# Design review: a nanobody against a MerR family regulator

The surface this nanobody covered was largely helical, with a hydrophobic patch of leucine, phenylalanine and tryptophan side chains, arginines around its rim and an acidic C-terminal tail alongside. It belongs to a MerR family DNA-binding transcriptional regulator from Actinomycetota, of which the sequence may be a single domain.

Target sequence: MESSSAYTALLTPAEVARLFRVDPKTVTRWAQSGKLSPLRTLGGHRRYRREEVERLLTESTGEDAN

Starting nanobody: DVQLVESGGGLVQPGGSLRLSCAASGFTPSIMTMGWFRQAPGKEREFIGAIVWDIGRKFYAVSEWGRFTISRDNSKNTLYLQMNSLRPEDTAVYYCAALRVDPGRGDRILRYWGQGTLVTVSS

Here is the predicted structure of the unmutated complex.
Amino acid sequence: MESSSAYTALLTPAEVARLFRVDPKTVTRWAQSGKLSPLRTLGGHRRYRREEVERLLTESTGEDAN
Amino acid sequence: DVQLVESGGGLVQPGGSLRLSCAASGFTPSIMTMGWFRQAPGKEREFIGAIVWDIGRKFYAVSEWGRFTISRDNSKNTLYLQMNSLRPEDTAVYYCAALRVDPGRGDRILRYWGQGTLVTVSS
Repeated sequence: MESSSAYTALLTPAEVARLFRVDPKTVTRWAQSGKLSPLRTLGGHRRYRREEVERLLTESTGEDAN
Repeated sequence: DVQLVESGGGLVQPGGSLRLSCAASGFTPSIMTMGWFRQAPGKEREFIGAIVWDIGRKFYAVSEWGRFTISRDNSKNTLYLQMNSLRPEDTAVYYCAALRVDPGRGDRILRYWGQGTLVTVSS
């Protein structure tokens, strides 16, 4: 059986904020601007796809820094 | 000016271990999240894991199978990747990266990359 973790890994807003060393409001602003696409649980809680967060870590939006 | 210099790559037999280092200069790592990525021939760059430098919080990729450990030495401004139980599919160029977000400039993400160090796993 193949690992199922590759399909459904989700991060909470707090986990994203901690990873990027930002205020949770920054994560909200990223979602509002389209940098991240939030998902909602049945209870209404926001989640972010790990793949998308990992892409944000890797993407060239800051590549002109060096 | 920010510089990241990876070292420790080389040829290793399957089942072996290797420790990669990334020496950071030109910035204060404590305001960064730093991490390791790799790129195998013909494949896209793959995230391995990251560490939030000042608090030591680690985040590993979902695909990571527990064979790799990230650590840092604050006194040497150096990030490490310990790789154990290496396999031929781990052959890749390994990159160190650092990032921070500038809240005063529209939450812009600033990323810095090292030159990479080649790891070859072959019998």

Structures and outcomes alike were computed rather than measured, and each shift in binding reflects how a structure prediction model judged that mutant's interface. Residues are numbered sequentially along each chain, not by an antibody scheme. Target residues are labelled as such, and all others are the nanobody's. Each mutant was built on and compared with the current lead, initially the starting nanobody.

## 1. Positions 107 and 111

The first mutant had tryptophan in place of Asp107 and glutamate in place of Arg111, both in CDR3. Asp107 had formed a salt bridge with target Arg29 and contacted target Thr26 and Trp30, while Arg111 hydrogen-bonded to the backbone of target Leu56, Leu57 and Glu59.

The pair was predicted to diminish binding sharply, and the model could not place the nanobody with confidence. Losing the salt bridge or bringing negative charge toward the acidic tail could each have contributed.

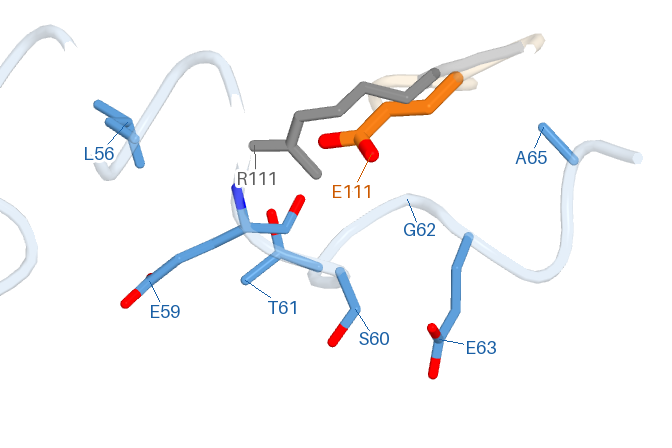
Glutamate in place of Arg111, overlaid on the earlier pose near target Leu56, Glu59 and Glu63, with the old side chain gray, the new one orange and target residues blue. In every panel, a dashed line is a polar contact in that particular model; only those that persist from model to model count as bonds in the text.

## 2. Positions 33, 110 and 111

This mutant combined proline in place of Thr33 in CDR1 with tyrosine in place of Leu110 and aspartate in place of Arg111. Thr33 had hydrogen-bonded to the backbone of target Leu19, Leu110 had grazed target Gly62, and Arg111 had held the backbone around target Leu57.

By the model, it was far less likely to bind, and no reliable pose emerged. Proline lacks threonine's hydroxyl and aspartate cannot donate arginine's hydrogen bonds, so either loss may have mattered.

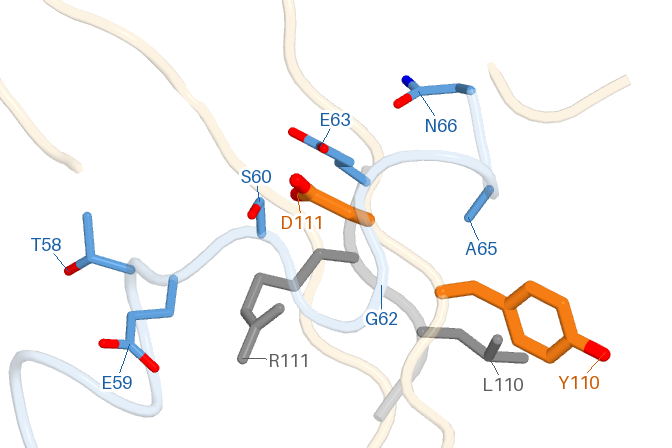
Aspartate in place of Arg111 and tyrosine in place of Leu110, overlaid on the earlier pose near target Glu59, Gly62 and Glu63.

## 3. Position 103

The sole change was glutamate in place of Pro103, a CDR3 residue with no consistent target contact.

It was expected to help, and the mutant became the current lead. Glu103 lay against target Val22 and hydrogen-bonded to target Thr26 and the backbone of target Asp23, while Asp107 gave up its own bond to that threonine. The gain could reflect these contacts or simply the loop's release from a rigid proline.

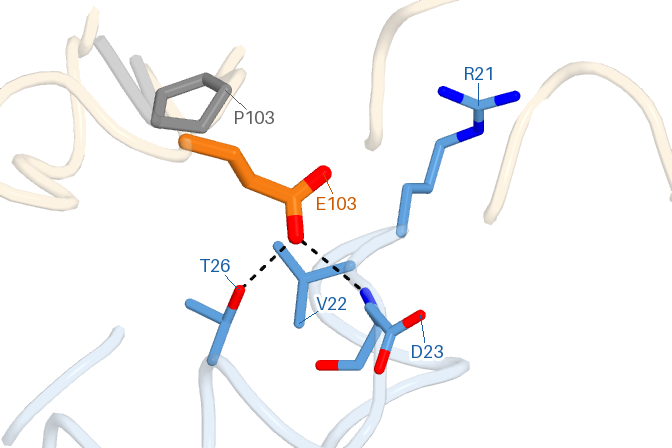
Glutamate in place of Pro103, with target Val22, Asp23 and Thr26.

## 4. Positions 107, 111 and 112

CDR3 received glutamate in place of Asp107, glutamine in place of Arg111 and arginine in place of Tyr112. Asp107 had engaged target Thr26, Arg29 and Trp30. Arg111 had bonded to the target backbone from the last helix into the tail, where Tyr112 rested on target Ala65 and Asn66.

Together they were expected to hurt badly. Glu107 kept the salt bridge but lost target Trp30, Gln111 bonded only to target Leu57, and Arg112 scarcely reached the tail. The loop's hold probably loosened in several places at once.

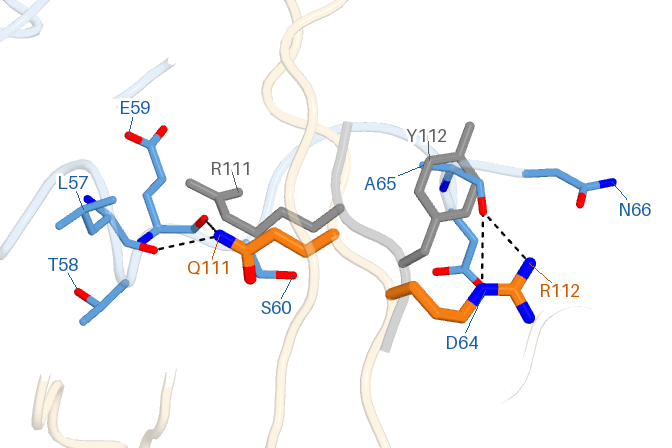
Glutamine in place of Arg111 and arginine in place of Tyr112, with target Leu57, Asp64, Ala65 and Asn66.

## 5. Positions 59, 109 and 112

The changes were valine in place of Phe59, alanine in place of Ile109 and phenylalanine in place of Tyr112. From CDR2, Phe59 had covered target Leu11, Leu19, Arg50, Glu54 and Leu57. Ile109 had touched target Phe20, Trp30 and Leu56, and Tyr112 the end of the tail.

Predicted binding fell steeply, leaving no dependable pose. Shrinking two hydrophobic side chains plausibly left the patch poorly covered, though their effects could not be separated here.

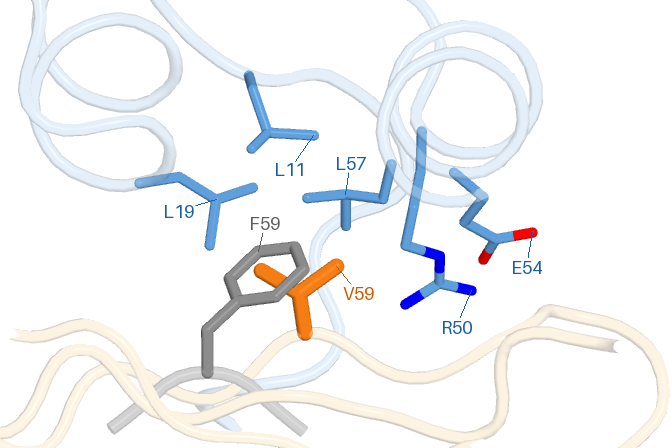
Valine in place of Phe59, with target Leu11, Leu19 and Leu57.

## 6. Positions 103, 104 and 109

This mutant carried serine in place of Glu103, serine in place of Gly104 and proline in place of Ile109. Glu103 had contacted target Val22, Asp23 and Thr26, Gly104 had brushed target Arg29, and Ile109 had sat on the hydrophobic patch.

The model found it more likely to bind, and all three changes were carried forward. Neither serine held a steady contact. Pro109 met target Val22, Thr61 and Gly62 and made a main-chain hydrogen bond with target Glu63, while Thr33 gained a bond to the backbone of target Arg18. A rearranged CDR3 may explain the gain, but no single change could be credited.

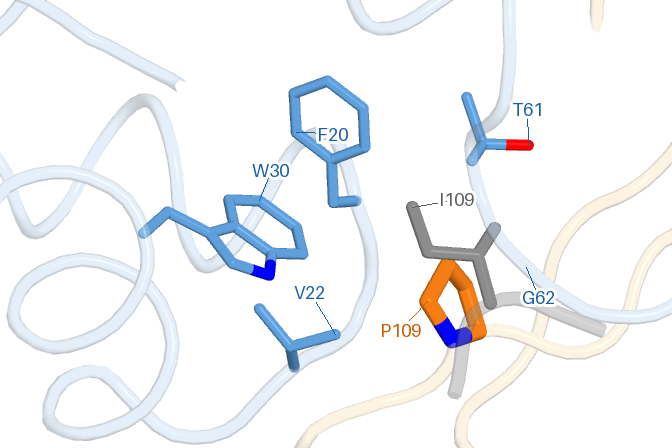
Proline in place of Ile109 near target Phe20, Val22, Trp30 and Thr61, with the old binder overlaid on the new pose.

## 7. Position 59

Methionine went in place of Phe59, whose ring had lain against target Leu11, Leu19, Arg50, Val53, Glu54 and Leu57.

The change was predicted to diminish binding. Met59 reached target Tyr7 but lost target Leu11 and Arg50, and neighbouring Tyr60 lost its bonds to target Glu2 and Ala6. A broad, rigid ring apparently suited this site better than a flexible hydrophobic chain.

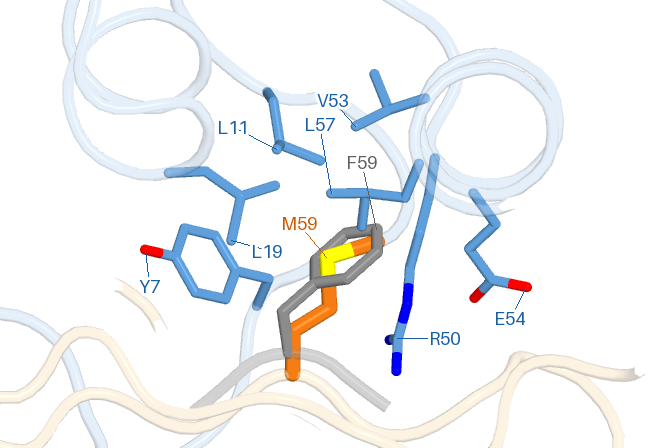
Methionine in place of Phe59, with target Tyr7, Leu11, Leu19 and Arg50.

## 8. Position 31

In CDR1, threonine went in place of Ile31, which had only skimmed target Arg21.

This mutant was less likely to bind, by the model. Thr31 made the same glancing contact, and farther away framework Val62 lost touch with target Glu51. The local contacts did not explain the result.

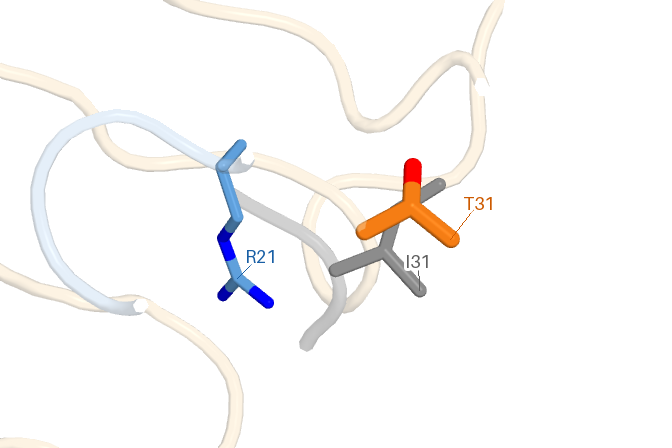
Threonine in place of Ile31, beside target Arg21.

## 9. Positions 54, 109 and 110

Lysine in place of Asp54 in CDR2 came with serine in place of Pro109 and isoleucine in place of Leu110. Asp54 had formed salt bridges with target Arg18 and Arg21. Pro109 had met target Val22 and the tail, and Leu110 had leaned on target Glu63 and Ala65.

A large loss of binding was predicted, and the nanobody's placement became uncertain. Lysine facing two arginines was a likely liability, although the CDR3 changes may have added to it.

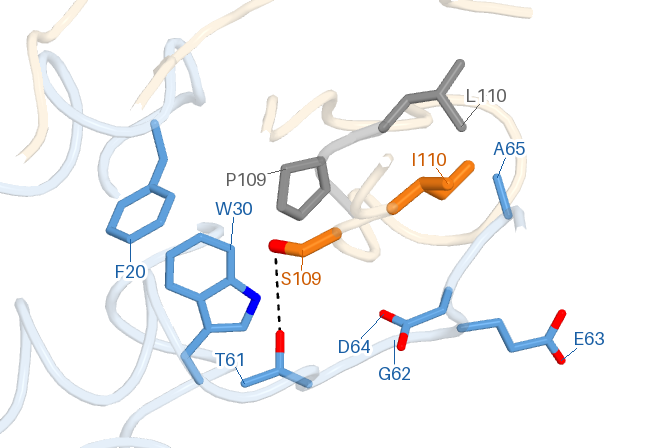
Serine in place of Pro109 and isoleucine in place of Leu110, with target Phe20, Trp30 and Thr61 through Ala65.

## 10. Position 32

Here serine stood in place of Met32, a CDR1 residue whose backbone had hydrogen-bonded to target Arg21.

This was expected to hurt greatly. The pose shifted: Ser32 touched target Phe20, and Thr33 left target Arg18 and Leu19 for the backbone of target Leu57. Methionine's bulk may have supported the shape of CDR1, even though its bond to the target came from the main chain.

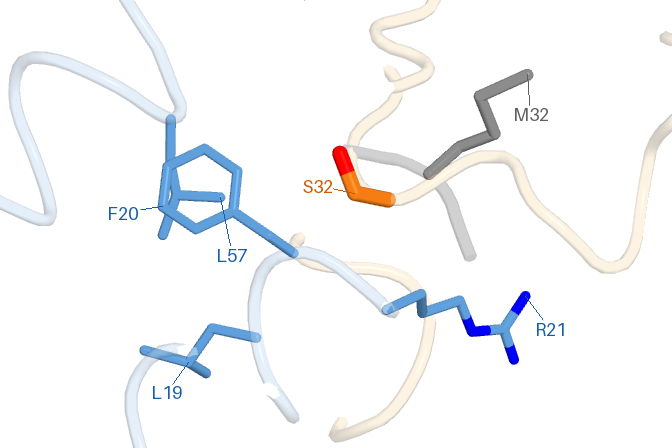
Serine in place of Met32 near target Leu19, Phe20, Arg21 and Leu57, with the old binder overlaid on the new pose.

## 11. Positions 107 and 108

The mutant had glycine in place of Asp107 and glutamine in place of Arg108. In the current lead, Asp107 rested on target Thr26 and Arg108 just reached target Val22.

The model predicted diminished binding. Both new residues made only faint contacts, Gly107 with target Val22 and Thr26, and Gln108 over a wider area that included target Trp30. Lost packing or a floppier loop could account for the decline.

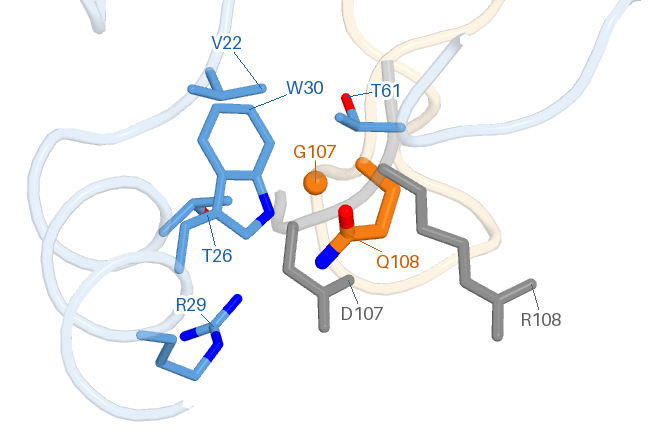
Glycine in place of Asp107 and glutamine in place of Arg108 near target Val22, Thr26 and Trp30, with the old binder overlaid on the new pose.

## 12. Positions 31 and 103

Threonine in place of Ile31 was paired with glutamate in place of Ser103. Ile31 had grazed target Arg21, and Ser103 had no regular partner.

The mutant was much less likely to bind, by the model. The backbone of Thr31 bonded to target Arg21, Glu103 found no stable contact, and Lys58 lost its salt bridge to target Glu2. Because the threonine alone had cost less, glutamate seemed to add a penalty in this version of CDR3.

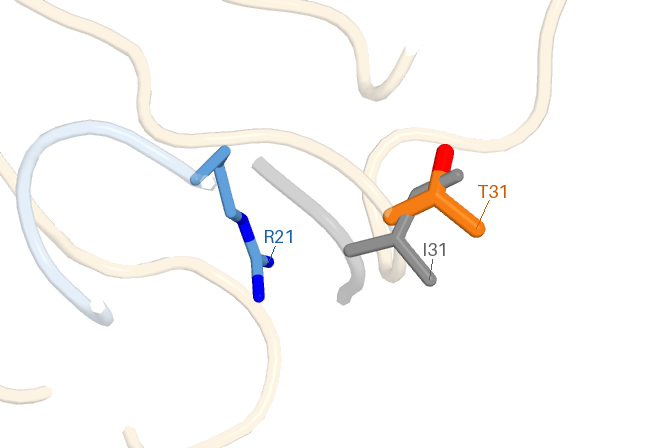
Threonine in place of Ile31, with target Arg21.

## 13. Positions 109 and 111

The changes were isoleucine in place of Pro109 and tryptophan in place of Arg111. Pro109 had contacted target Val22 and the tail. Arg111 had hydrogen-bonded to target Leu57, Thr61, Glu63 and Ala65 and formed a salt bridge with target Asp64.

The pair was predicted to boost binding, making this the current lead. Ile109 settled on target Phe20, Leu56 and Leu57, and Val101 regained target Phe20. Trp111 kept bonds to the backbone of target Leu57 and Ala65, so positive charge appeared dispensable there. Better coverage of the hydrophobic patch was a plausible reason, though neither change was made alone.

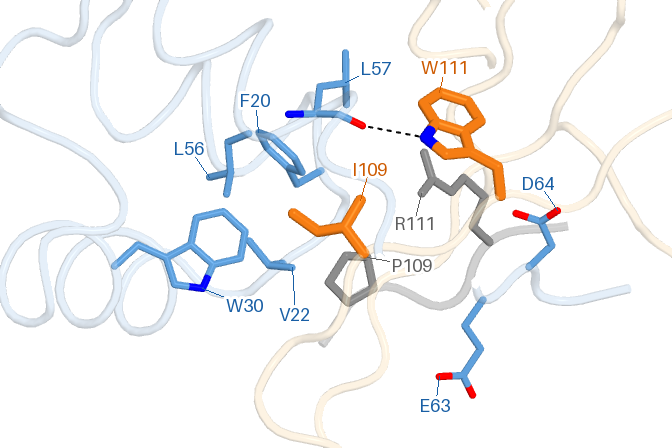
Tryptophan in place of Arg111 and isoleucine in place of Pro109, with target Phe20, Leu56, Leu57 and Asp64.

## 14. Positions 107, 110 and 112

This mutant put phenylalanine in place of Asp107, glutamine in place of Leu110 and phenylalanine in place of Tyr112. Asp107 had paired with target Arg29 and hydrogen-bonded to target Trp30, while Leu110 and Tyr112 lined the tail.

The combination was expected to hurt. Phe107 lay against target Trp30, Lys35 and Leu56, but Gln110 only brushed target Thr61 and Phe112 had no lasting contact. The new packing apparently did not repay the lost salt bridge and tail contacts.

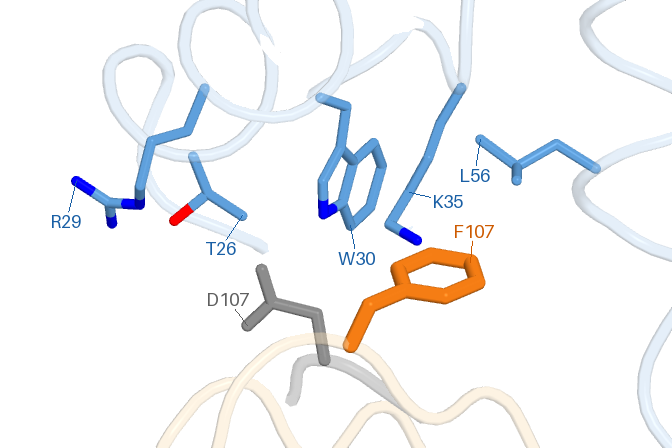
Phenylalanine in place of Asp107, with target Arg29, Trp30, Lys35 and Leu56.

## 15. Position 103

Glutamate in place of Ser103 was now the only change. The serine had made no persistent contact.

Predicted binding stayed about the same, and the current lead was retained. Glu103 touched target Val22 and bonded to target Asp23 and Thr26, while Arg108 lost its salt bridge to target Glu63. Since these contacts brought no net benefit, the gain in mutant 3 may have owed more to removing proline.

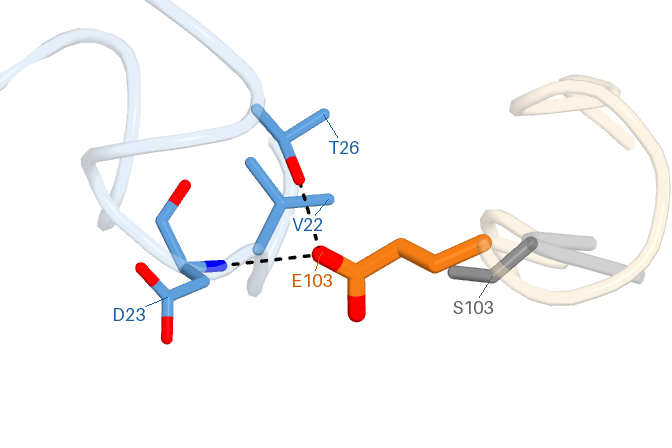
Glutamate in place of Ser103, with target Val22, Asp23 and Thr26.

## 16. Position 109

Alanine went in place of Ile109, which had nestled against target Phe20, Leu56 and Leu57.

By the model, binding became far less likely. Ala109 kept target Phe20 and gained a backbone bond to target Ser60, but lost both leucines. A lone methyl group was probably too small to span the patch.

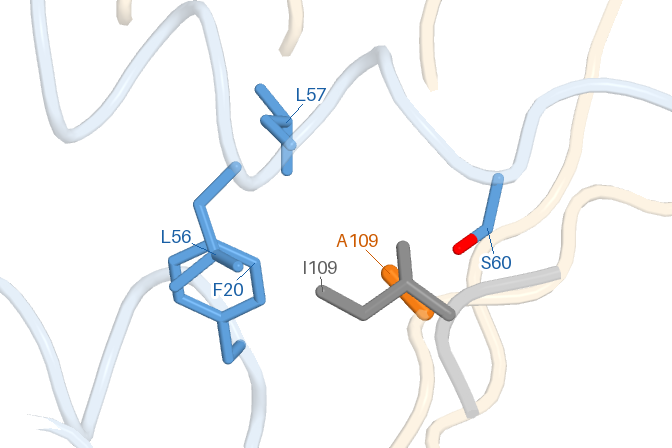
Alanine in place of Ile109, with target Phe20, Leu56, Leu57 and Ser60.

## 17. Position 54

CDR2 received tryptophan in place of Asp54, the salt-bridge partner of target Arg21.

The change was expected to hurt. Trp54 found no steady partner, and Lys58 lost its pairing with target Glu2. This arginine-bearing edge seemed to prefer an acid to aromatic bulk, consistent with mutant 9.

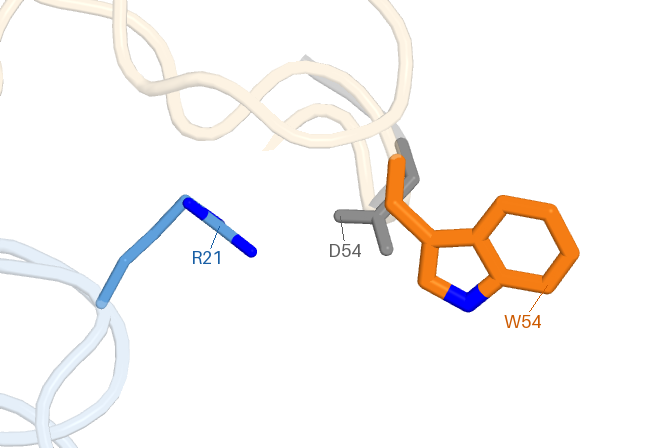
Tryptophan in place of Asp54, beside target Arg21.

## 18. Positions 53, 57 and 108

Glutamine in place of Trp53 and leucine in place of Arg57, both in CDR2, joined asparagine in place of Arg108. Trp53 had lightly touched target Arg21. Arg57 had paired with target Glu15 despite the like charge of target Arg18 nearby, and Arg108 with target Glu63.

These changes were predicted to diminish binding severely. Leu57 hardly reached target Glu15, and the other two new residues held no contact. Losing both salt bridges was a likely cause, though Trp53 may also have shaped its loop.

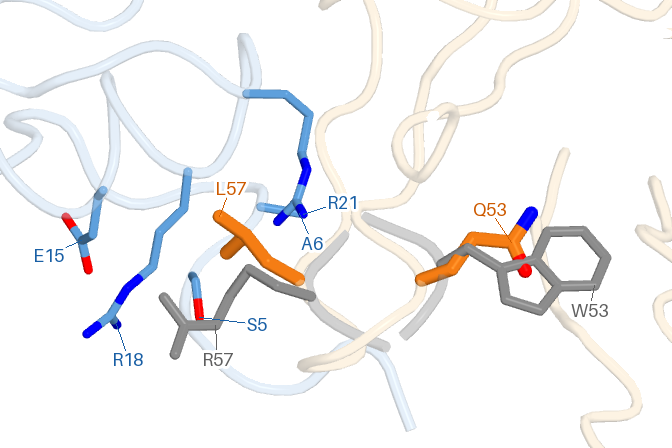
Leucine in place of Arg57 and glutamine in place of Trp53, with target Glu15, Arg18 and Arg21.

## The resulting design

Mutant 13 ranked highest and was far more likely to bind than the start, by the model, with moderate confidence in its predicted interface. It differed from the start by serine in place of Pro103, serine in place of Gly104 and tryptophan in place of Arg111.

Final sequence: DVQLVESGGGLVQPGGSLRLSCAASGFTPSIMTMGWFRQAPGKEREFIGAIVWDIGRKFYAVSEWGRFTISRDNSKNTLYLQMNSLRPEDTAVYYCAALRVDSSRGDRILWYWGQGTLVTVSS

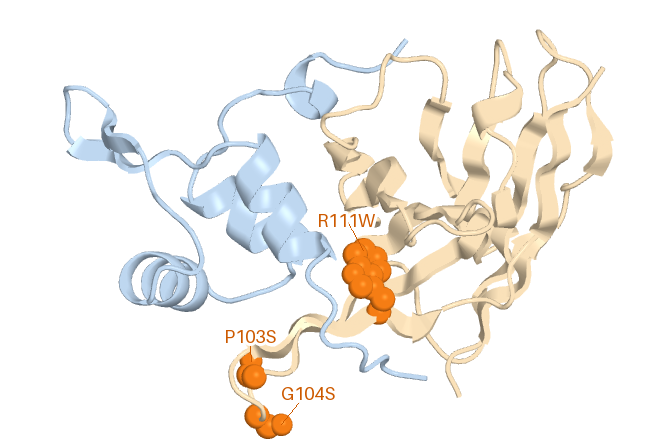
The final complex, with the target pale blue, the binder pale orange and side chains that differ from the start as orange spheres.

## What the predictions favored

The predictions favored substantial hydrophobic side chains at the center: an aromatic ring at 59 over target Leu11, Leu19 and Leu57, and isoleucine at 109 against target Phe20, Leu56 and Leu57. Single changes supported both. Phe37, Phe47, Leu99 and Val101 added packing, and Tyr60 held the target's N-terminal stretch, but none of these was varied.

Around the rim, the model preferred complementary charges. Asp54 opposite target Arg21 had the most direct support. Asp107 with target Arg29, Arg57 with target Glu15 and Arg108 with target Glu63 were changed only in combinations. Leu110, Trp111 and Tyr112 followed the tail through packing and backbone hydrogen bonds, while position 103 needed no contact of its own.

The predictions argued against smaller side chains at 59 or 109, removing the acid at 54 and, less certainly, placing an acid at 111 beside the acidic tail. They also disfavored small polar replacements for Ile31 and Met32, even though those side chains made little contact with the target.